# Reshaping a minibinder's contacts with Endonuclease III

A phenylalanine sits beside a tyrosine on a loop of Endonuclease III from Priestia, forming an aromatic ledge next to a helical surface rich in acidic residues. A 64-residue minibinder with two helices was modelled against this site. All structures and outcomes here were computed rather than measured, and they may be mistaken.

Target sequence: MSNVYKLTEKLLSYNEEASNRLKVVKAKEQSADFYEEVKPYAETFFSLLDEWEKAVRKWILETKPKYVHFTQVDAATENLHNVILQSFHKDTRAKQFSKMYISNKYFLESILAEKEKGA

Starting binder: MTPEERRRLEFFVDAFAFVLGYKLGRLIRLAGEDGREPTPEEVARVIAESFQRAVAMVRSSEPN

Predicted complex (target, then binder):
Amino acid sequence: MSNVYKLTEKLLSYNEEASNRLKVVKAKEQSADFYEEVKPYAETFFSLLDEWEKAVRKWILETKPKYVHFTQVDAATENLHNVILQSFHKDTRAKQFSKMYISNKYFLESILAEKEKGA
Amino acid sequence: MTPEERRRLEFFVDAFAFVLGYKLGRLIRLAGEDGREPTPEEVARVIAESFQRAVAMVRSSEPN
């Protein structure tokens, strides 16, 4: 229950870090190394993302929030996966990436807003 | 095959397996939670997405 908000805050941090990383990678014109950097980082992130998805799906079933739905969770899971992996690559299309980053941020914040409603 | 070509192929295989493992594992888990197996269409989509991601990773690692 309370775990979903802590996990969501961690994902917000990953989403923000991904946006910052892409700027650095593009400025250097050098993608990150897969074996030394991408894979170990993504393994940690994928574990967190899986844990979050399970927690938020359970939380939706149990608390039935008005504005948070399974389809949004599915979309955010996919967008977060893509944003994290794409953030390491100099050739990532910045405009498309930014749209996904913004969408992720707003959705994750909407979950945290449910905590403040005091259900 | 040159050593460079071998490294690119090995990298592609590793990147593809890495992305596919996550996406396919998630698909299997979600379908299982719904009491069903993934459809052939869902599996094909995951494979294609994973392949495209791996291709992009290989291309992005090349020096310019």

Each step applied several mutations to the parent sequence, meaning the best binder up to that point, and was judged against it.

## Helix 1, from the aromatic ledge to the acidic patch

Step 1 combined F11E and Y22R. Binder F11 had rested on the ledge, target F34 and Y35, and binder Y22 on target F46 and H81. The modelled interface deteriorated sharply. R22 formed a salt bridge with target D50 but left H81, the binder shifted, and its F18 lost target F34, K39 and A42. The new charge pair apparently could not repay the disturbed packing.

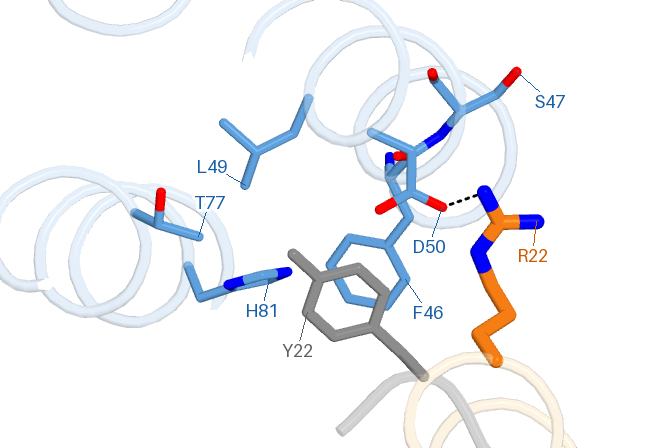
Y22R near target F46, D50 and H81, with the old side chain in gray, the new one in orange and target residues in blue. Throughout, dashed lines are the polar contacts of just the one model drawn; the text goes by what most predictions agree on, which may be fewer bonds.

Step 2 made R26K and L30E. Binder R26 had formed salt bridges with target E53 and D74 and touched T77, while binder L30 lay against target R57. The predicted effect was strongly negative, and the binder could not be placed reliably. Lysine lacks arginine's broad hydrogen-bonding tip, and the added glutamate may have been repelled by the acidic patch.

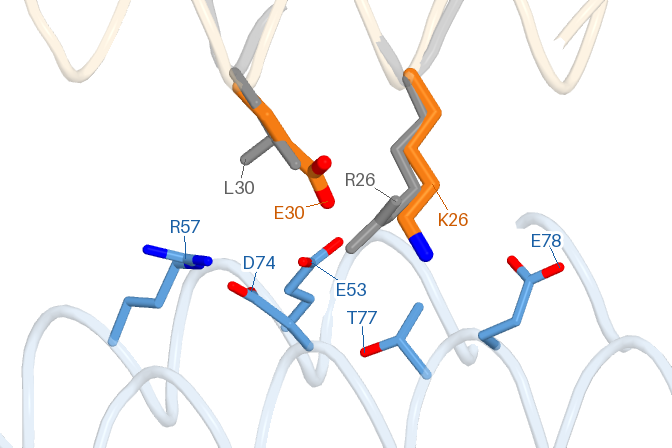
R26K and L30E, laid onto the parent's pose, near target E53, R57 and D74.

In step 3, F18G, Y22F and L30R altered the binder's contacts with target F34, K39, A42, E43 and F46 (from F18), F46 and H81 (from Y22), and R57 (from L30). Predicted binding was greatly reduced, with no dependable arrangement of the complex. Glycine is a plausible culprit, since it removes a central side chain and tends to destabilize helices, but it was not tested alone.

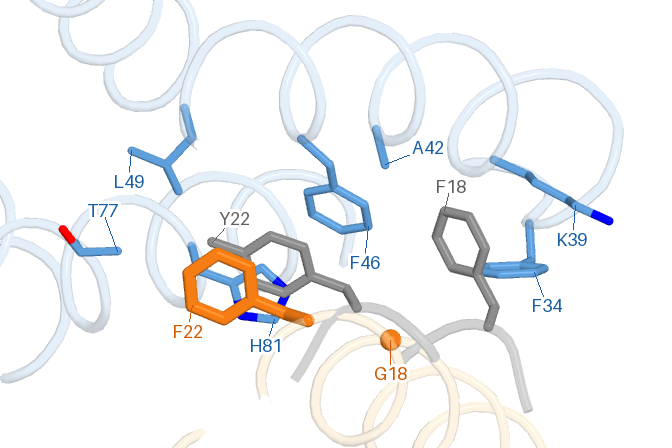
Y22F and F18G with target F34, A42, F46 and H81.

## Helix 2 and the helix 1 contacts beside it

Step 4 paired Y22L, at the tyrosine lying on target F46 and H81, with R53T, at a helix 2 arginine lying on target L85 and Q86. The pair was predicted to be very damaging. L22 kept only target F46, T53 made no lasting contact, and binder R26 exchanged target D74 for E78. The shorter side chains probably lacked the necessary reach.

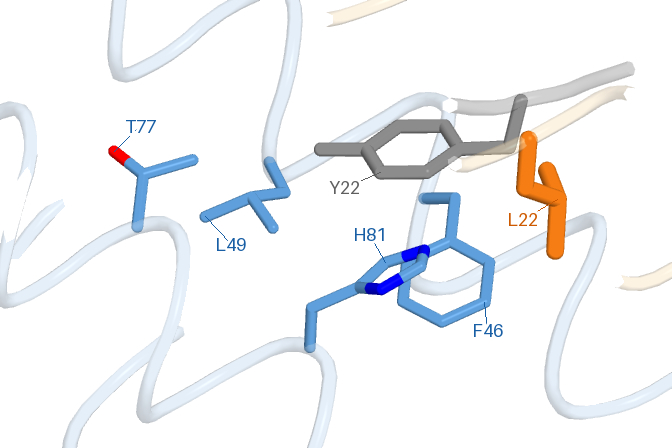
Y22L beside target F46, L49, T77 and H81.

Step 5 introduced L30Y, R53W and M57R. The old side chains had touched target R57, target L85 and Q86, and target F34 and H89, respectively. The modelled interface deteriorated markedly. W53 packed against target F34, L85 and H89, but the binder moved, its Y30 only grazed the target, and salt bridges to target E53 and D74 were lost. The added bulk may have levered helix 1 away from the acidic patch.

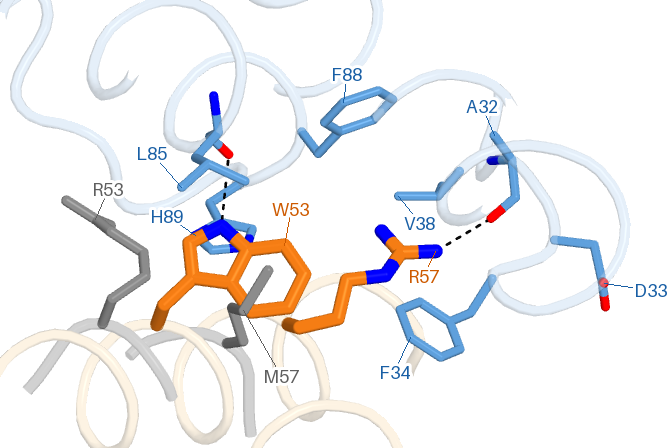
R53W and M57R near target A32, F34, L85 and H89.

Step 6 brought F11E, A15H and G21S. Binder F11 had covered the ledge, A15 had brushed target F34, and G21 had no stable partner. Predicted binding was reduced. H15 settled on target F34, E11 scarcely reached target Y35, and S21 remained unengaged. The histidine may not have made up for the packing lost at position 11 in this combination.

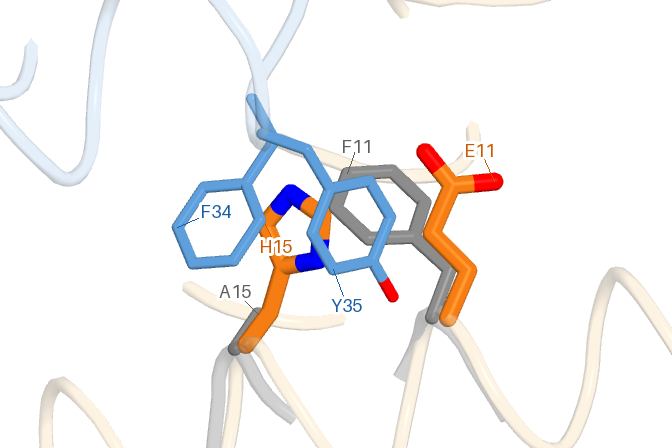
F11E and A15H beside target F34 and Y35.

Step 7 applied Y22A and R53Q, where the binder had met target F46 and H81 through its tyrosine and target L85 and Q86 through its arginine. This was expected to reduce affinity severely, and no trustworthy placement emerged. Alanine cannot fill the space of an aromatic ring, which probably contributed.

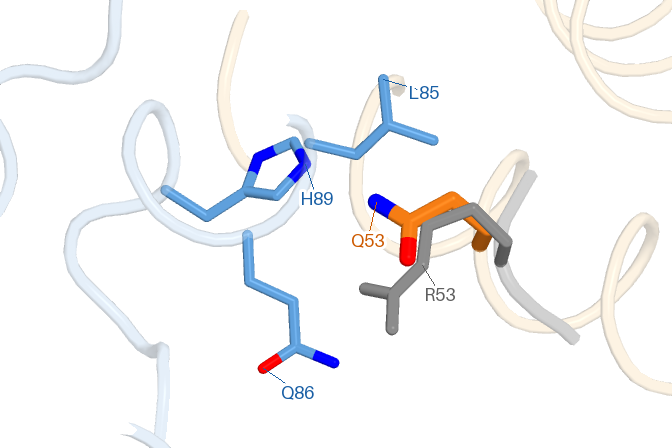
R53Q with target L85, Q86 and H89.

Step 8 combined F11N, on the ledge, with R53E, facing target L85 and Q86. The predicted effect was negative. N11 hydrogen-bonded to target Y35 and the new glutamate to target H81, but binder F18 lost target F34 and binder R26 lost target D74. The new hydrogen bonds seemed to be worth less than the contacts given up.

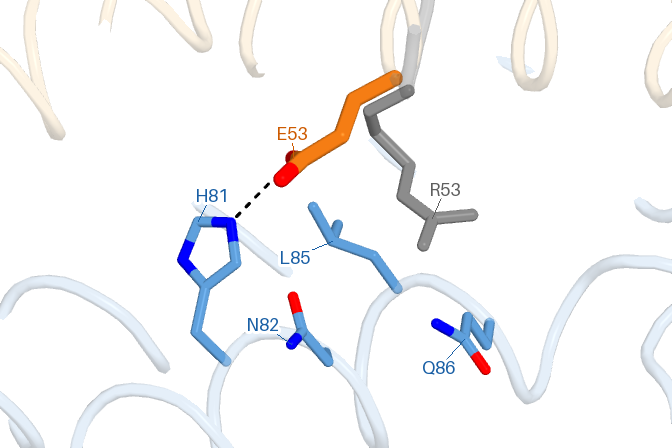
Binder R53E near target H81, N82, L85 and Q86.

In step 9, F11V replaced the ring on target F34 and Y35, and S60A replaced a serine that hydrogen-bonded to target S31 and touched H89. Predicted binding was essentially unchanged, and the starting design remained the parent sequence. V11 still touched target F34, while A60 kept a backbone hydrogen bond to target S31 and the contact with H89. Neither the ring nor the hydroxyl appeared essential here.

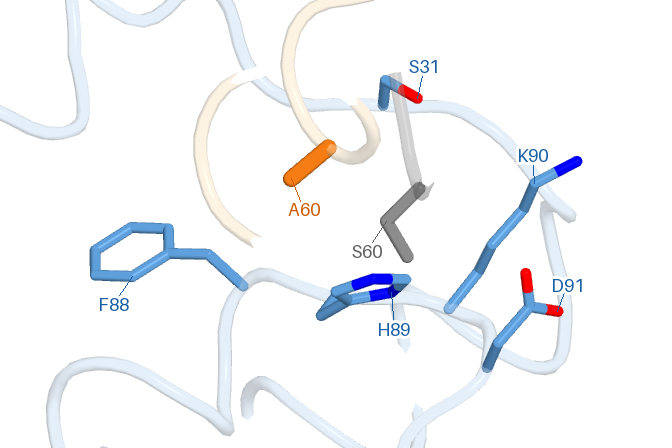
S60A beside target S31, H89, K90 and D91.

Step 10 made F11G and R53V, again at the contacts with the ledge and with target L85 and Q86. The combination was predicted to be highly damaging and left the binder's position uncertain. Glycine and the branched valine are both poor helix formers, so the scaffold may have suffered along with the packing.

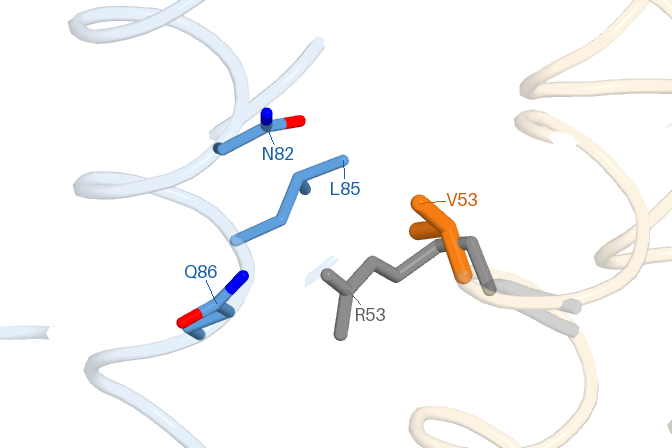
R53V with target N82, L85 and Q86.

Step 11 joined L30R, at the leucine touching target R57, to R53M, at the arginine on target L85 and Q86. The modelled interface improved, and both mutations entered the parent sequence. R30 formed a salt bridge with target E53 despite the like charge of nearby R57, and binder M53 and M57 both packed on target L85. Arginine plausibly suited the acidic patch, and flexible, nonpolar methionine the leucine surface, though their shares cannot be separated.

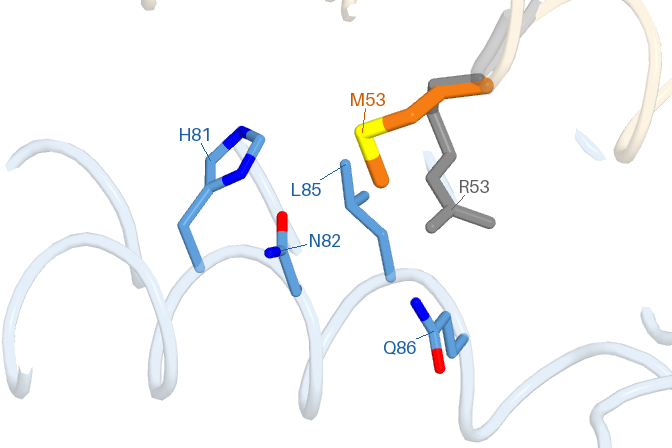
R53M beside target H81, N82, L85 and Q86.

## The acidic patch, the central surface and the flanking loops

Step 12 introduced R26M and R29H. Binder R26 had been paired with target E53 and D74, and binder R29 with target D50 and E53. Predicted binding was reduced drastically, and the model gave no convincing complex. Methionine is neutral and histidine mostly so, which probably left the acidic patch short of positive partners.

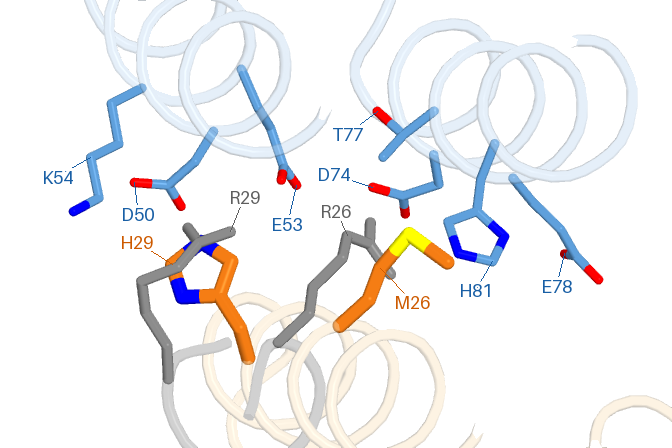
R26M and R29H facing target D50, E53 and D74.

Step 13 combined F11E, F18L and A56F. Binder F11 had lain on the ledge, F18 had spanned target F34, K39, A42, E43 and F46, and A56 had made no consistent contact. The set was predicted to be advantageous and was carried forward. F56 reached target H89, D91 and T92, L18 kept the old partners except target E43, and E11 touched target F34. New coverage of the H89 loop is a reasonable explanation. F11E had also appeared in rejected variants, so being retained did not show that it helped.

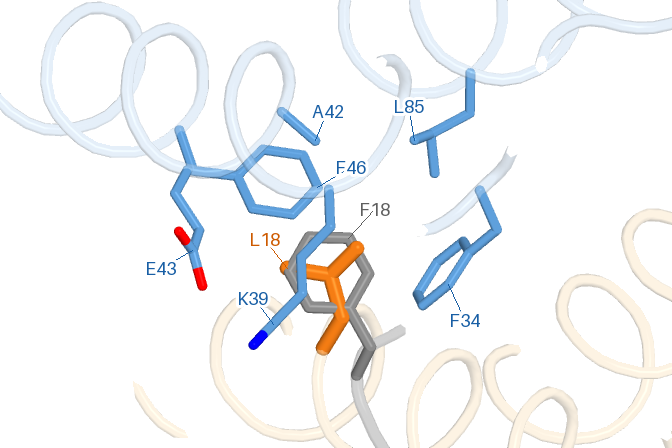
F18L among target F34, K39, A42, E43 and F46.

Step 14 made L18E, S60N and N64Q. Binder L18 had packed on target F34, K39, A42 and F46, S60 had hydrogen-bonded to target S31 and the backbone of K90 and D91, and N64 had skimmed target K90. The modelled interface deteriorated badly. E18 formed a salt bridge with target K39 but approached the like-charged E43 and left the nonpolar surface. Of the serine's hydrogen bonds, N60 kept only the backbone link to target S31. Both the charge at a hydrophobic spot and the lost loop bonds were probably costly.

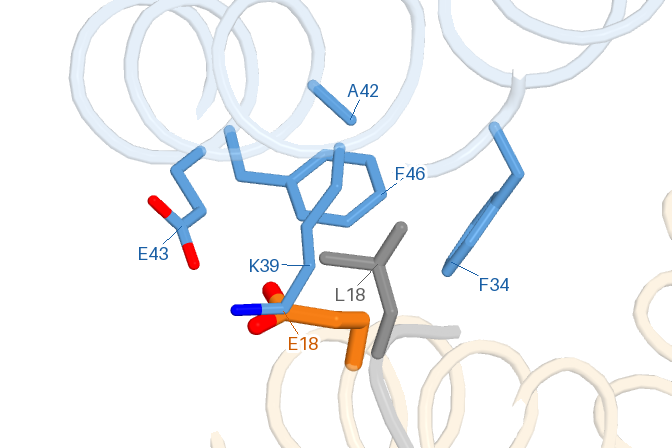
L18E near target F34, K39, E43 and F46.

Step 15 tried E11K and D14F. Binder E11 had touched target F34, while D14 had lain along the ledge and hydrogen-bonded to target Y35. The pair was predicted to be tolerated, with no clear gain, and was not kept. Both new side chains packed on target F34 and Y35, perhaps just offsetting the loss of the aspartate's hydrogen bond.

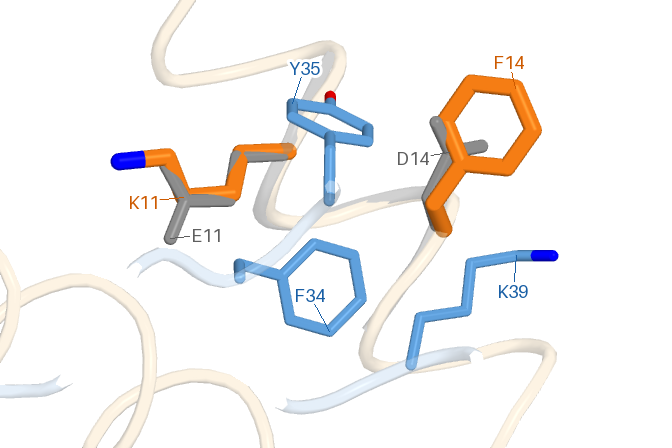
D14F and E11K beside target F34, Y35 and K39.

Step 16 combined G21S, at a position without a steady partner, with the reversions R30L and F56A. Binder R30 by then bridged to target E53 and D74, and F56 covered target H89, D91 and T92. The predicted effect was heavily negative. L30 retained only target R57, A56 made just a backbone hydrogen bond to target H89, and S21 added no contact. This supported the value of the arginine and the ring without isolating either.

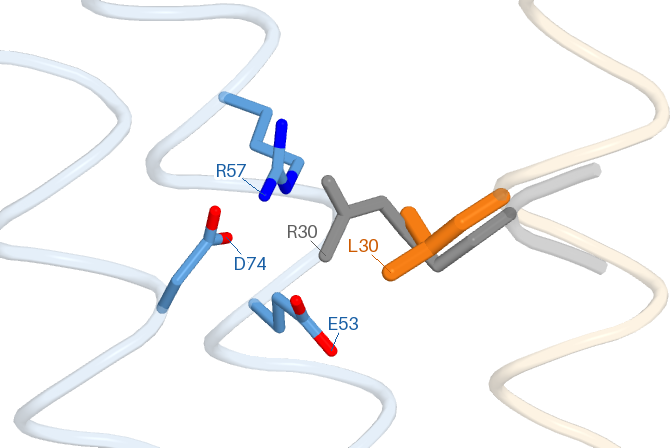
R30L facing target E53, R57 and D74.

Step 17 brought K23M, F56W and R59A. Binder K23 had rested on target H81, F56 had covered the target's H89 loop, and R59 had lightly touched target D91. A large loss of affinity was expected. W56 lay on target N82 and Q86 instead, A59 touched target H89, M23 hardly reached target H81, and binder L18 lost target F34 and K39. Tryptophan may have been too large for the place phenylalanine had occupied.

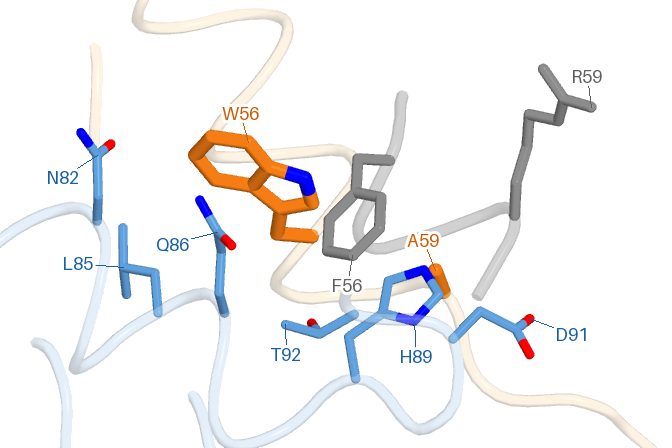
F56W and R59A near target N82, Q86, H89 and D91.

Step 18 paired A15K, at an alanine packed on target F34, with V58Q, at a valine with no regular target contact. Predicted binding improved, and both mutations were kept. K15 still lay on target F34 and Q58 remained unengaged. Elsewhere, binder N64 gained a hydrogen bond to target K90 while binder E10 lost one to target Y35. These contacts do not clearly explain the gain.

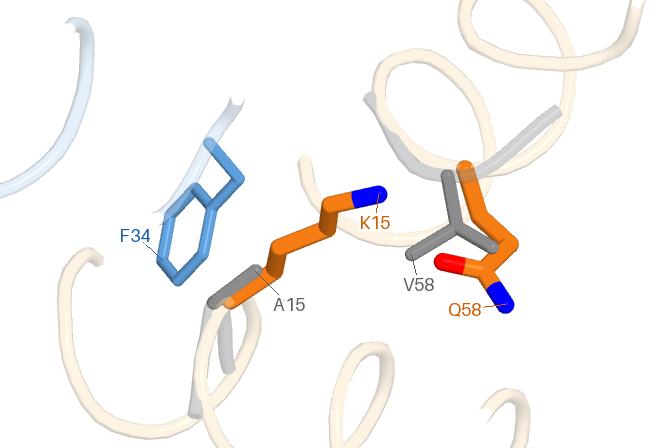
A15K and V58Q, with target F34.

## The whole interface

The best design came from step 18 and carried F11E, A15K, F18L, L30R, R53M, A56F and V58Q. Its predicted binding was greatly improved over the start, and its interface was modelled with confidence.

Final binder: MTPEERRRLEEFVDKFALVLGYKLGRLIRRAGEDGREPTPEEVARVIAESFQMAVFMQRSSEPN

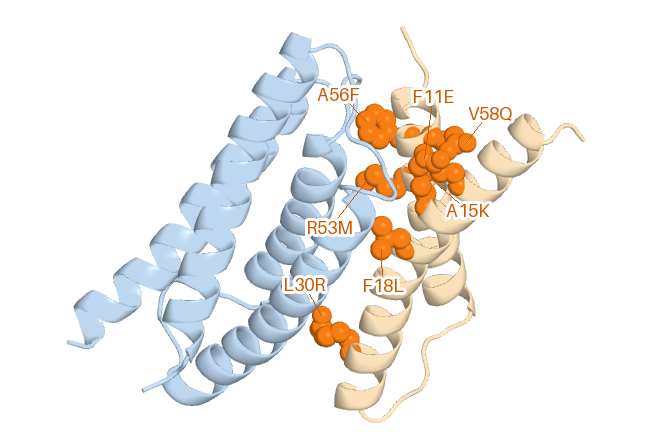
The final complex, with the target in pale blue, the binder in pale orange and the mutated side chains as orange spheres.

The predictions favored arginines at binder positions 26, 29 and 30, facing target D50, E53 and D74. In the middle of the site, they favored leucine or phenylalanine at binder position 18, against target F34, A42 and F46, and tyrosine at 22, against target F46 and H81. On helix 2, the preferred set was methionine at 53 for target L85, methionine at 57 for target F34 and H89, and phenylalanine at 56 with serine at 60 for the H89 loop. Binder positions 11 and 14, on the ledge, accepted more varied chemistry.

Because mutations always came in groups, the warnings are inferences. The predictions argued against removing arginines from opposite the acidic patch, placing glycine or an acid at binder position 18, shortening the side chain at 22, and using tryptophan at 53 or 56. A new salt bridge or hydrogen bond was generally a poor trade when it cost the central packing.